# Tuning a minibinder against a Coprococcus DUF1934 protein

The target is a DUF1934 domain-containing protein from Coprococcus: MVKNVTVTVVGEQRTSREENNVEPIELVTRGSLHEKDGVFYLKYDEYYEDLEKPARNLLKFDKLGLDLTKKGEVSAAMSFRSGETREAFYSTPVGMMNISILTEGYQLVETEKGLGLVVVYVMDYGNECVSFNVLRITVE

The starting design is a 70-residue minibinder: SRLARLAERALELARKIIEEGLGVKLRQKAMRVINALGGPPPNVNKSLEEIEEDLERVIREYEEERRRRQ

In silico complex, binder last:
Amino acid sequence: MVKNVTVTVVGEQRTSREENNVEPIELVTRGSLHEKDGVFYLKYDEYYEDLEKPARNLLKFDKLGLDLTKKGEVSAAMSFRSGETREAFYSTPVGMMNISILTEGYQLVETEKGLGLVVVYVMDYGNECVSFNVLRITVE
Amino acid sequence: SRLARLAERALELARKIIEEGLGVKLRQKAMRVINALGGPPPNVNKSLEEIEEDLERVIREYEEERRRRQ
């Protein structure tokens, strides 16, 4: 069964582990949630101020990890599995770029109100660490 | 479209920074622009004009760094 839900996405990005005063970025939107065989499928849209068409996000996740696909004028595909390095793919009509993502931690929690997940990860580009990240998603 | 063109510019800039062996701070700045345009969530809630200004600033820093290496 597909449920209409509220999705809260919060992220922090640091250029070093010791960086202070990072202001989190927050998106609150409506989406849809479906569960089948212990796997959750979450869809929500992101709108930029000056665009009519959204980027459409599909998140497939369970207790072990998260796969995220973004479809739009810019597309992305990424996977998060605790302790593993996976490639993220960013593409436009004319080119593609790969970025390595090391997932340092992943947790999915079912709550009275819905679901919560947290991903702690590091992005590497050209054999250099370029950001230290925390992603929190709440589905209610 | 404006979003796609900005992303193409940012991706091209990131590739040049890597090819030329430029430093980590410049790579980090380019990656922040890419993430704002459609990278790992959440994407920023800035306008495309603000993101373009950020990109142009990083491009200027790239050009300055190239000149220093000549």
């Amino acid at each position: 069964m597909v449920k209409n839900v509220t999705v809260t996405v919060v992220g922090e990005q640091r250029t070093s582990r010791e960086e202070n005063n990072v202001e989190p970025i927050e998106l609150v939107t409506r989406g849809s949630l479906h569960e089948k065989d212990g796997v959750f499928y979450l869809k929500y849209d992101e709108y930029y101020e000056d665009l009519e068409k959204p980027a459409r996000n599909l998140l497939k996740f369970d207790k072990l990890g998260l796969d995220l696909t973004k479809k739009g004028e810019v597309s992305a595909a990424m996977s998060f599995r605790s302790g593993e390095t996976r490639e993220a793919f960013y593409s436009t009509p004319v080119g593609m770029m790969n970025i390595s993502i090391l997932t340092e931690g992943y947790q999915l929690v079912e709550t009275e109100k819905g679901l919560g997940l947290v991903v702690v990860y590091v992005m590497d580009y050209g054999n250099e660490c370029v950001s230290f990240n925390v992603l929190r998603i709440t589905v209610e | 479209s404006r979003l796609a063109r900005l992303a193409e510019r940012a991706l091209e800039l990131a590739r040049k920074i890597i090819e030329e062996g430029l430093g980590v701070k410049l790579r980090q700045k380019a990656m922040r622009v890419i993430n704002a345009l459609g990278g790992p969530p959440p994407n920023v809630n800035k306008s495309l004009e603000e993101i373009e200004e950020d990109l142009e600033r990083v491009i200027r820093e790239y050009e300055e760094e190239r000149r220093r290496r000549q």

The site spans several target strands and their neighboring loops. It offers nonpolar and aromatic side chains, including Tyr48, Val74, Tyr90, Met97 and Tyr125, along with acidic ones such as Glu49, Asp50 and Glu128. The binder meets it mainly with its first two helices and the loop leading to the third.

All structures and binding effects described here are computed estimates that would need confirming by experiment. Each step is compared with the parent sequence, meaning the best design so far.

## 1. Leucine 3 to tyrosine, arginine 27 to glutamate

In terms of predicted binding, this pair is a step backward from the parent sequence. In the parent, binder Leu3 rests against target Tyr48 and Leu51, while binder Arg27 hydrogen-bonds to the target's Gly126 backbone and lies against its Glu128. The variant cannot be placed reliably on the target. Repulsion between glutamates or crowding by the tyrosine could be responsible.

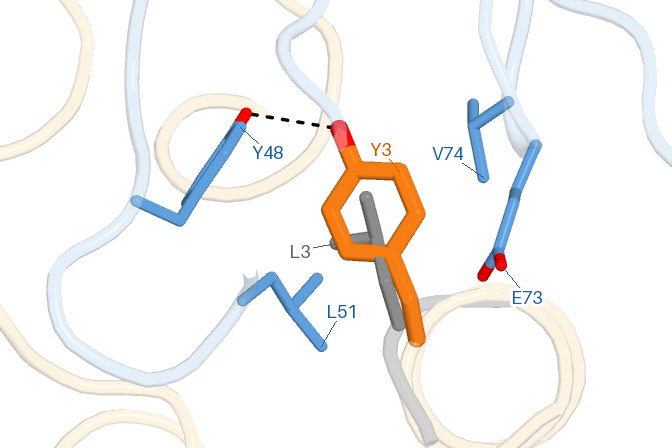
Leucine 3 to tyrosine, with the old side chain gray, the new one orange, and target Tyr48, Leu51, Glu73 and Val74 blue. In every panel, a dashed line is a polar contact in that particular model; only those that persist from model to model count as bonds in the text.

## 2. Glycine 38 to isoleucine

This variant is predicted to behave as an improved binder. Binder Gly38, in helix 2, has no side chain and only grazes the target. Isoleucine reaches target Val74 and Tyr90, and binder Leu3 also gains contact with that valine. The branched hydrocarbon probably fills unused space and shields nonpolar surface from water. The change is carried forward.

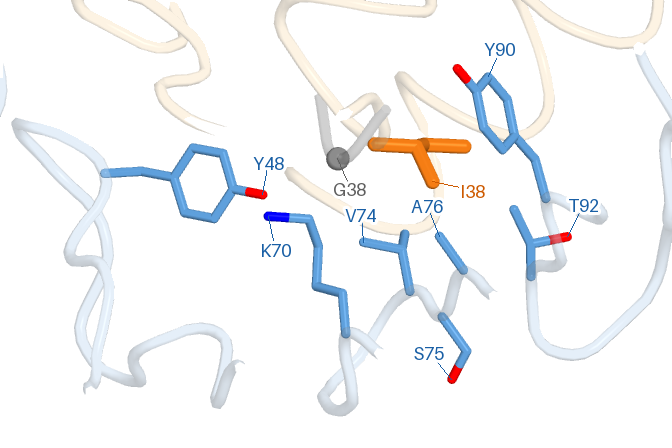
Glycine 38 to isoleucine, with target residues including Val74 and Tyr90.

## 3. Arginine 32 to glutamine, proline 40 to tryptophan

The modelled interaction loses strength against the parent sequence. Binder position 32 makes little contact either way. In the binder's loop, Pro40 lies against target Met78, Tyr121 and Met123, whereas tryptophan meets target Leu68, Met78, Phe80 and Leu135. Binder Asn35, Pro41 and Pro42 lose contacts, suggesting that the large ring is accommodated at its neighbors' expense, although its effect is not isolated.

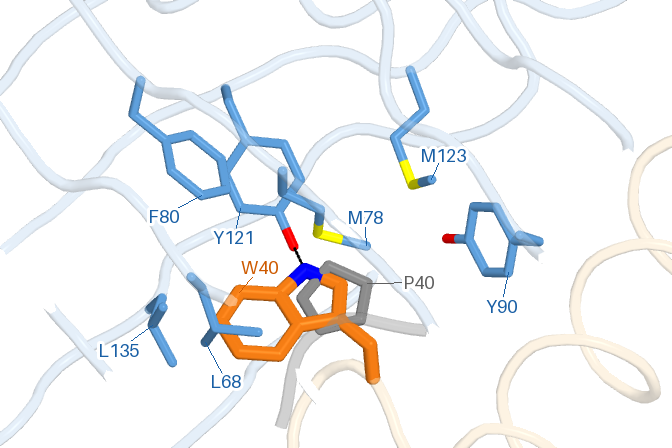
Proline 40 to tryptophan, with target residues including Leu68, Met78, Phe80 and Leu135.

## 4. Glutamate 8 to aspartate, arginine 27 to proline

For computed binding, these changes are a large step backward. The parent's Glu8 touches target Thr92 and Val94, and its Arg27 bonds to the target backbone, but the variant has no dependable bound structure. Aspartate has a shorter reach, and proline may distort helix 2 as well as removing the arginine's hydrogen bond. Either could contribute.

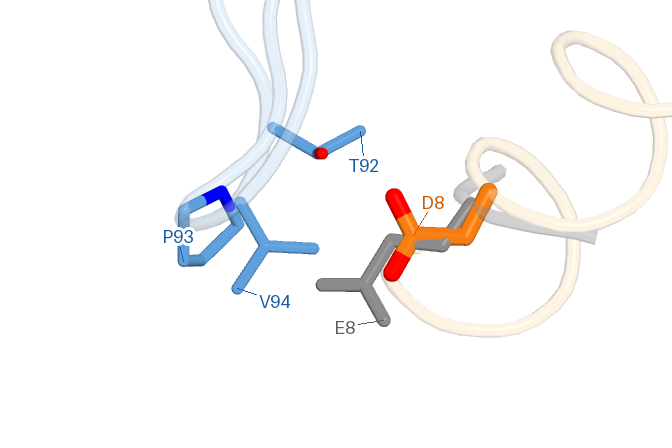
Glutamate 8 to aspartate near target Thr92, Pro93 and Val94, with the variant laid onto the earlier design's pose.

## 5. Asparagine 35 to glutamate, glutamate 50 to histidine

This variant is expected to be a compromised binder. Binder Asn35 hydrogen-bonds to target Tyr90, while glutamate bonds to target Gln13 instead and still touches target Met123. Putting a charge beside that nonpolar side chain may be costly. Histidine at binder position 50 removes a negative charge near target Glu49 but finds no lasting contact, and any relief is apparently insufficient.

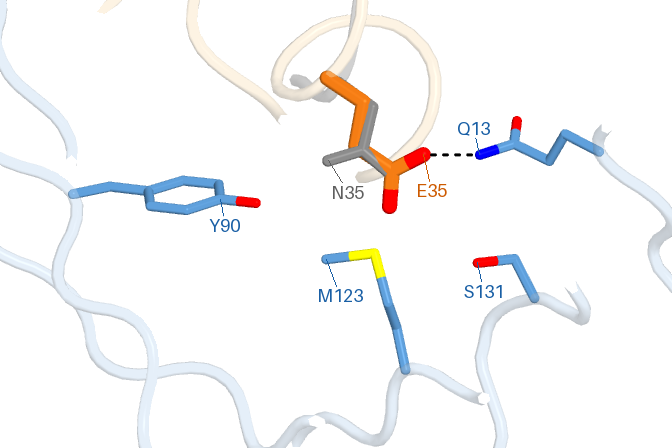
Asparagine 35 to glutamate, with target Gln13, Tyr90, Met123 and Ser131.

## 6. Arginine 15 to tryptophan, serine 47 to histidine

The predicted interaction loses a great deal of strength against the parent sequence. Both residues at binder position 15 merely brush target Tyr125. In the binder's loop, Ser47 hydrogen-bonds through its backbone to target Glu49, and histidine bonds to the same partner. These modest differences do not explain so large a loss.

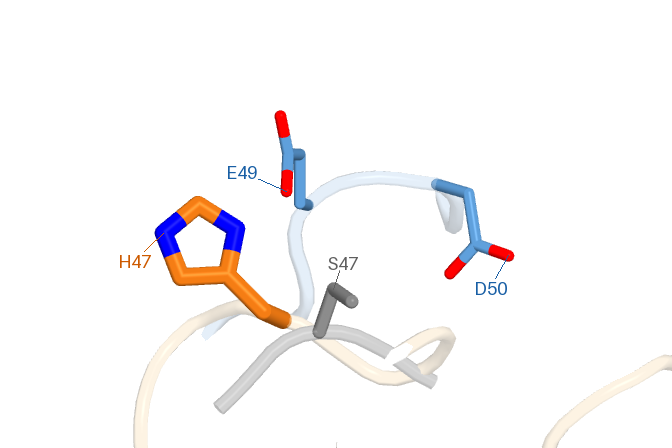
Serine 47 to histidine, beside target Glu49 and Asp50.

## 7. Arginine 27 to histidine, isoleucine 38 to serine

In terms of modelled binding, this pair is a major setback. Binder His27 touches target Tyr125 and Glu128 but lacks arginine's bond to the target Gly126 backbone. Binder Ser38 still meets target Val74 and Tyr90, though a small polar group probably covers them poorly. Binder Ile34 and Asn35 also lose their contacts with that tyrosine. The damage cannot be assigned to either change alone.

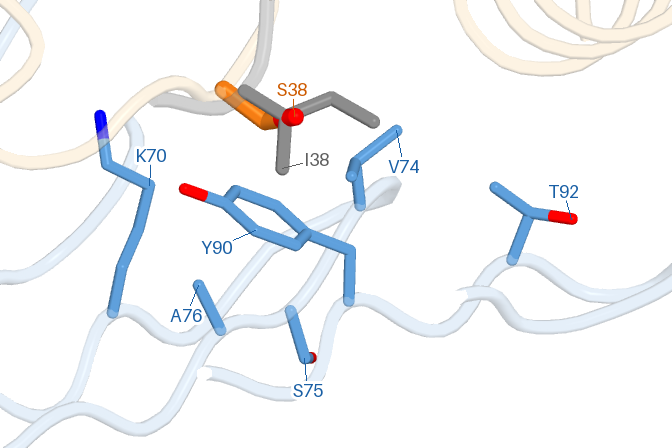
Isoleucine 38 to serine, with target residues including Val74 and Tyr90.

## 8. Leucine 3 to isoleucine, lysine 46 to serine

This variant is predicted to bind about as well as the parent sequence, which is retained. Binder Ile3 keeps leucine's contacts with target Tyr48 and Leu51 but loses target Val74, so a similar hydrocarbon seems adequate here. The binder's Lys46 only skims target Glu49, and serine gives up little by making no stable contact.

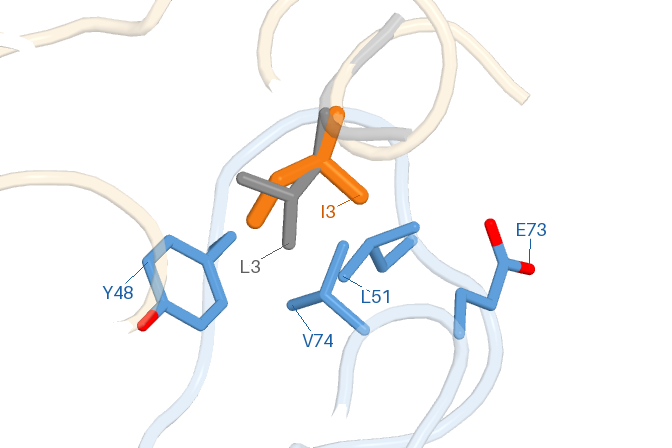
Leucine 3 to isoleucine, with target Tyr48, Leu51, Glu73 and Val74.

## 9. Leucine 11 to methionine, valine 44 to histidine

The computed interaction gains strength over the parent sequence. In helix 1, binder Leu11 touches target Met97, while methionine also reaches target Thr92 and Met96. Its longer, flexible chain may follow this surface more closely. Binder His44 largely gives up valine's contact with target Ile25, and binder Arg27 gains a hydrogen bond to the target Tyr125 backbone. Both changes are carried forward, with their separate contributions unknown.

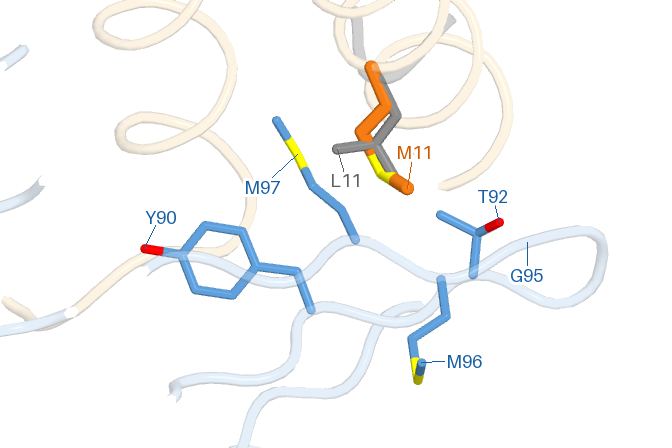
Leucine 11 to methionine, with target residues including Thr92, Met96 and Met97.

## 10. Glutamine 28 to methionine, leucine 48 to lysine

For predicted binding, this pair is a step backward. Binder Met28 preserves contact with target Thr15 and Val130 but cannot replace glutamine's hydrogen bond to the threonine's backbone. In helix 3, binder Leu48 rests on target Asp50, which lysine scarcely reaches despite its complementary charge. Either lost interaction might account for the result.

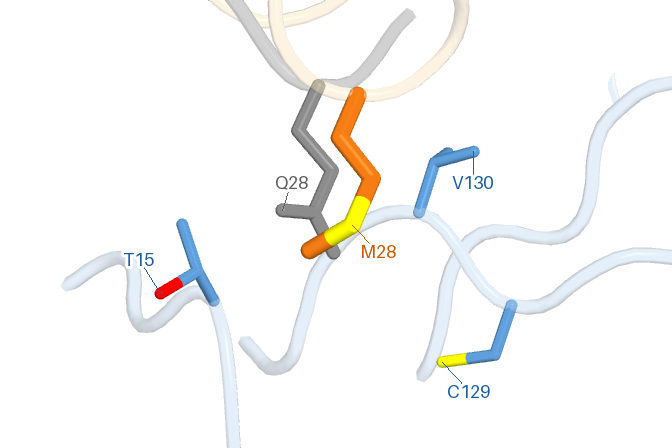
Glutamine 28 to methionine, with target Thr15, Cys129 and Val130.

## 11. Isoleucine 18 to valine

This variant is modelled as equivalent to the parent sequence and is not adopted. Binder Ile18, in helix 1, lies against target Tyr125. The smaller valine keeps that contact and also touches target Gly126, suggesting that isoleucine's extra carbon contributes little.

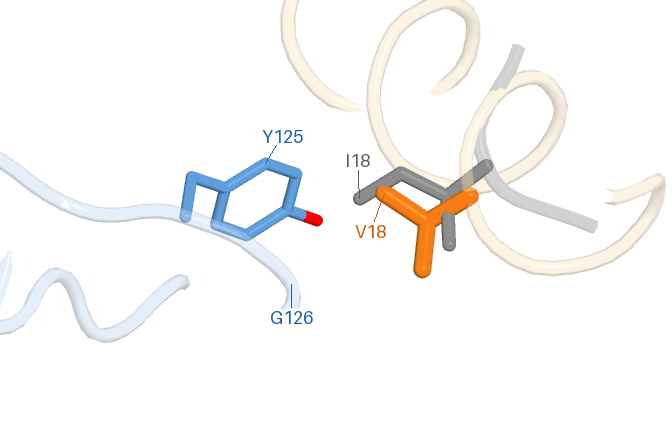
Isoleucine 18 to valine, beside target Tyr125 and Gly126.

## 12. Isoleucine 18 to glutamine, glutamate 49 to histidine

The predicted interaction keeps the strength of the parent sequence. Binder Gln18 touches target Tyr125 and Gly126 as valine does, so this position appears to accept a polar residue too. Binder Glu49 hardly meets target Asp50, while histidine bonds to it through the binder backbone. With no net benefit, neither change is kept.

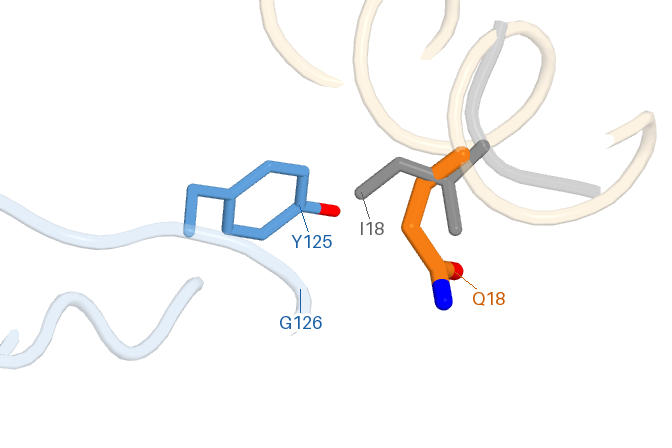
Isoleucine 18 to glutamine, beside target Tyr125 and Gly126.

## 13. Isoleucine 34 to alanine, alanine 36 to tyrosine

In computed binding, this pair falls far behind the parent sequence. Binder Ile34 spans target Tyr90 and Met97, and alanine holds neither. Binder position 36 makes no persistent contact before or after. Binder Met11 and Arg27 also lose contacts, although the arginine gains a salt bridge to target Glu128. Lost nonpolar packing is a plausible cause, but the added tyrosine may contribute.

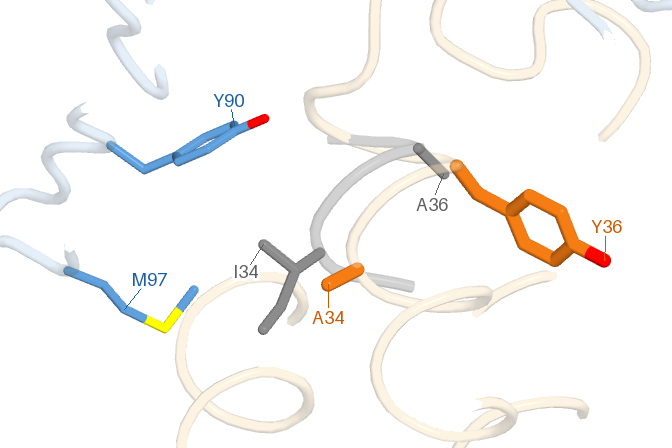
Isoleucine 34 to alanine and alanine 36 to tyrosine, with target Tyr90 and Met97.

## 14. Glycine 39 to alanine, glutamate 49 to tyrosine

This variant is expected to behave as an improved binder. The contacts do not show why: binder position 39 remains only lightly engaged near target Lys70 and Tyr90, and binder Tyr49 has no steady partner. Alanine may restrain the loop. Removing a negative charge near target Asp50 might also help, though the variant in step 12 does so without gain. Both changes are carried forward.

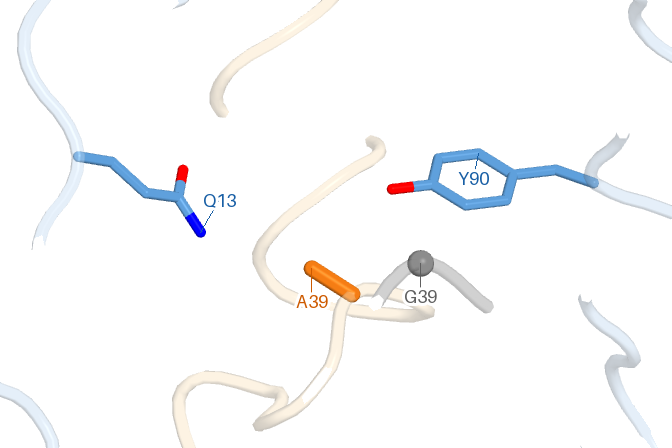
Glycine 39 to alanine, with target Gln13 and Tyr90.

## 15. Leucine 48 to histidine

The modelled interaction is much weaker than that of the parent sequence. Binder Leu48 now only grazes target Glu49 and Asp50, and histidine adds a hydrogen bond to that aspartate, so the contacts leave the loss unexplained. Since the variant with lysine here also fares worse, leucine may help support the binder's own fold.

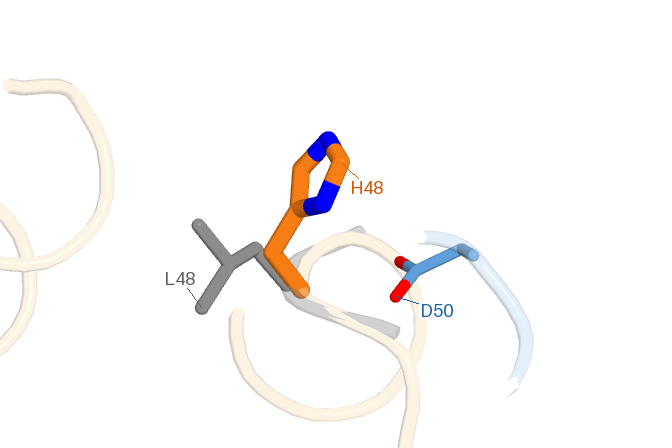
Leucine 48 to histidine near target Asp50, with the old binder laid onto the new pose.

## 16. Proline 42 to methionine

In terms of predicted binding, this change is neither a gain nor a loss, and the parent sequence stays. Binder Pro42 lies against target Glu46 and Tyr48. Methionine keeps the glutamate contact and adds a bond to it through the binder backbone. Nearby, binder Asn43 replaces binder Leu37 in bonding to target Tyr48, and binder His44 switches from target Glu26 to target Glu46. These exchanges may roughly cancel.

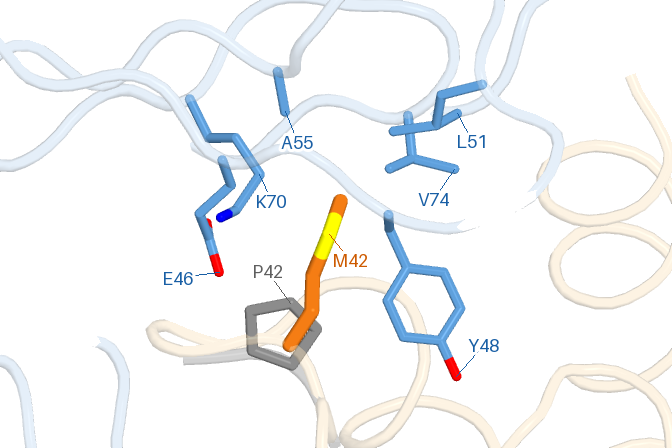
Proline 42 to methionine, with target residues including Glu46 and Tyr48.

## The final design

The best design comes from step 14: SRLARLAERAMELARKIIEEGLGVKLRQKAMRVINALIAPPPNHNKSLYEIEEDLERVIREYEEERRRRQ

It carries Met11, Ile38, Ala39, His44 and Tyr49. It is predicted to bind far better than the starting design, with a confidently modelled interface.

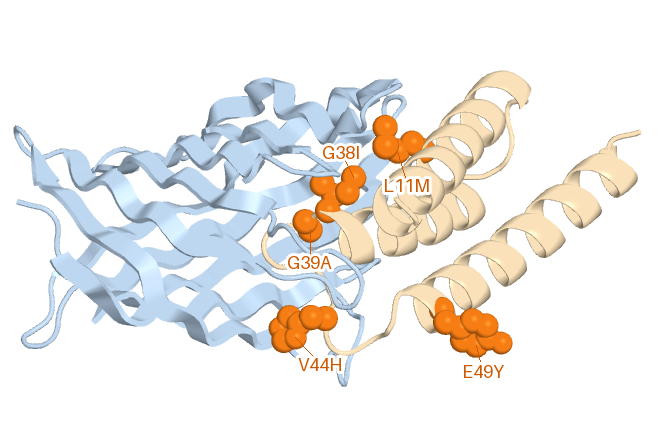
The final complex, with the target pale blue, the binder pale orange, and side chains that differ from the start as orange spheres.

## What this target wants from a binder

The predictions favor nonpolar coverage of target Val74, Tyr90 and Met97. Binder Ile38 has the clearest support, because it improves the design on its own. Paired changes suggest keeping a substantial hydrocarbon at binder position 34 and a flexible methionine at 11. Binder Met31, never varied, extends this patch toward target Ile99 and Tyr125.

Around that patch, the favored designs retain hydrogen bonds from binder Arg27 and Gln28 to the target backbone, and from binder Asn35 to target Tyr90, although all three are tested only in pairs. The binder's Ala39, His44 and Tyr49 likewise belong to favored combinations without individual credit. There is some freedom at binder positions 18 and 42, and position 3 accepts leucine or isoleucine.

The predictions disfavor histidine in place of binder Leu48. They also disfavor combinations that replace binder Arg27, shrink its Ile34 or Ile38, add a charge at 35 or 48, or put large aromatic rings at 3, 15, 36 or 40.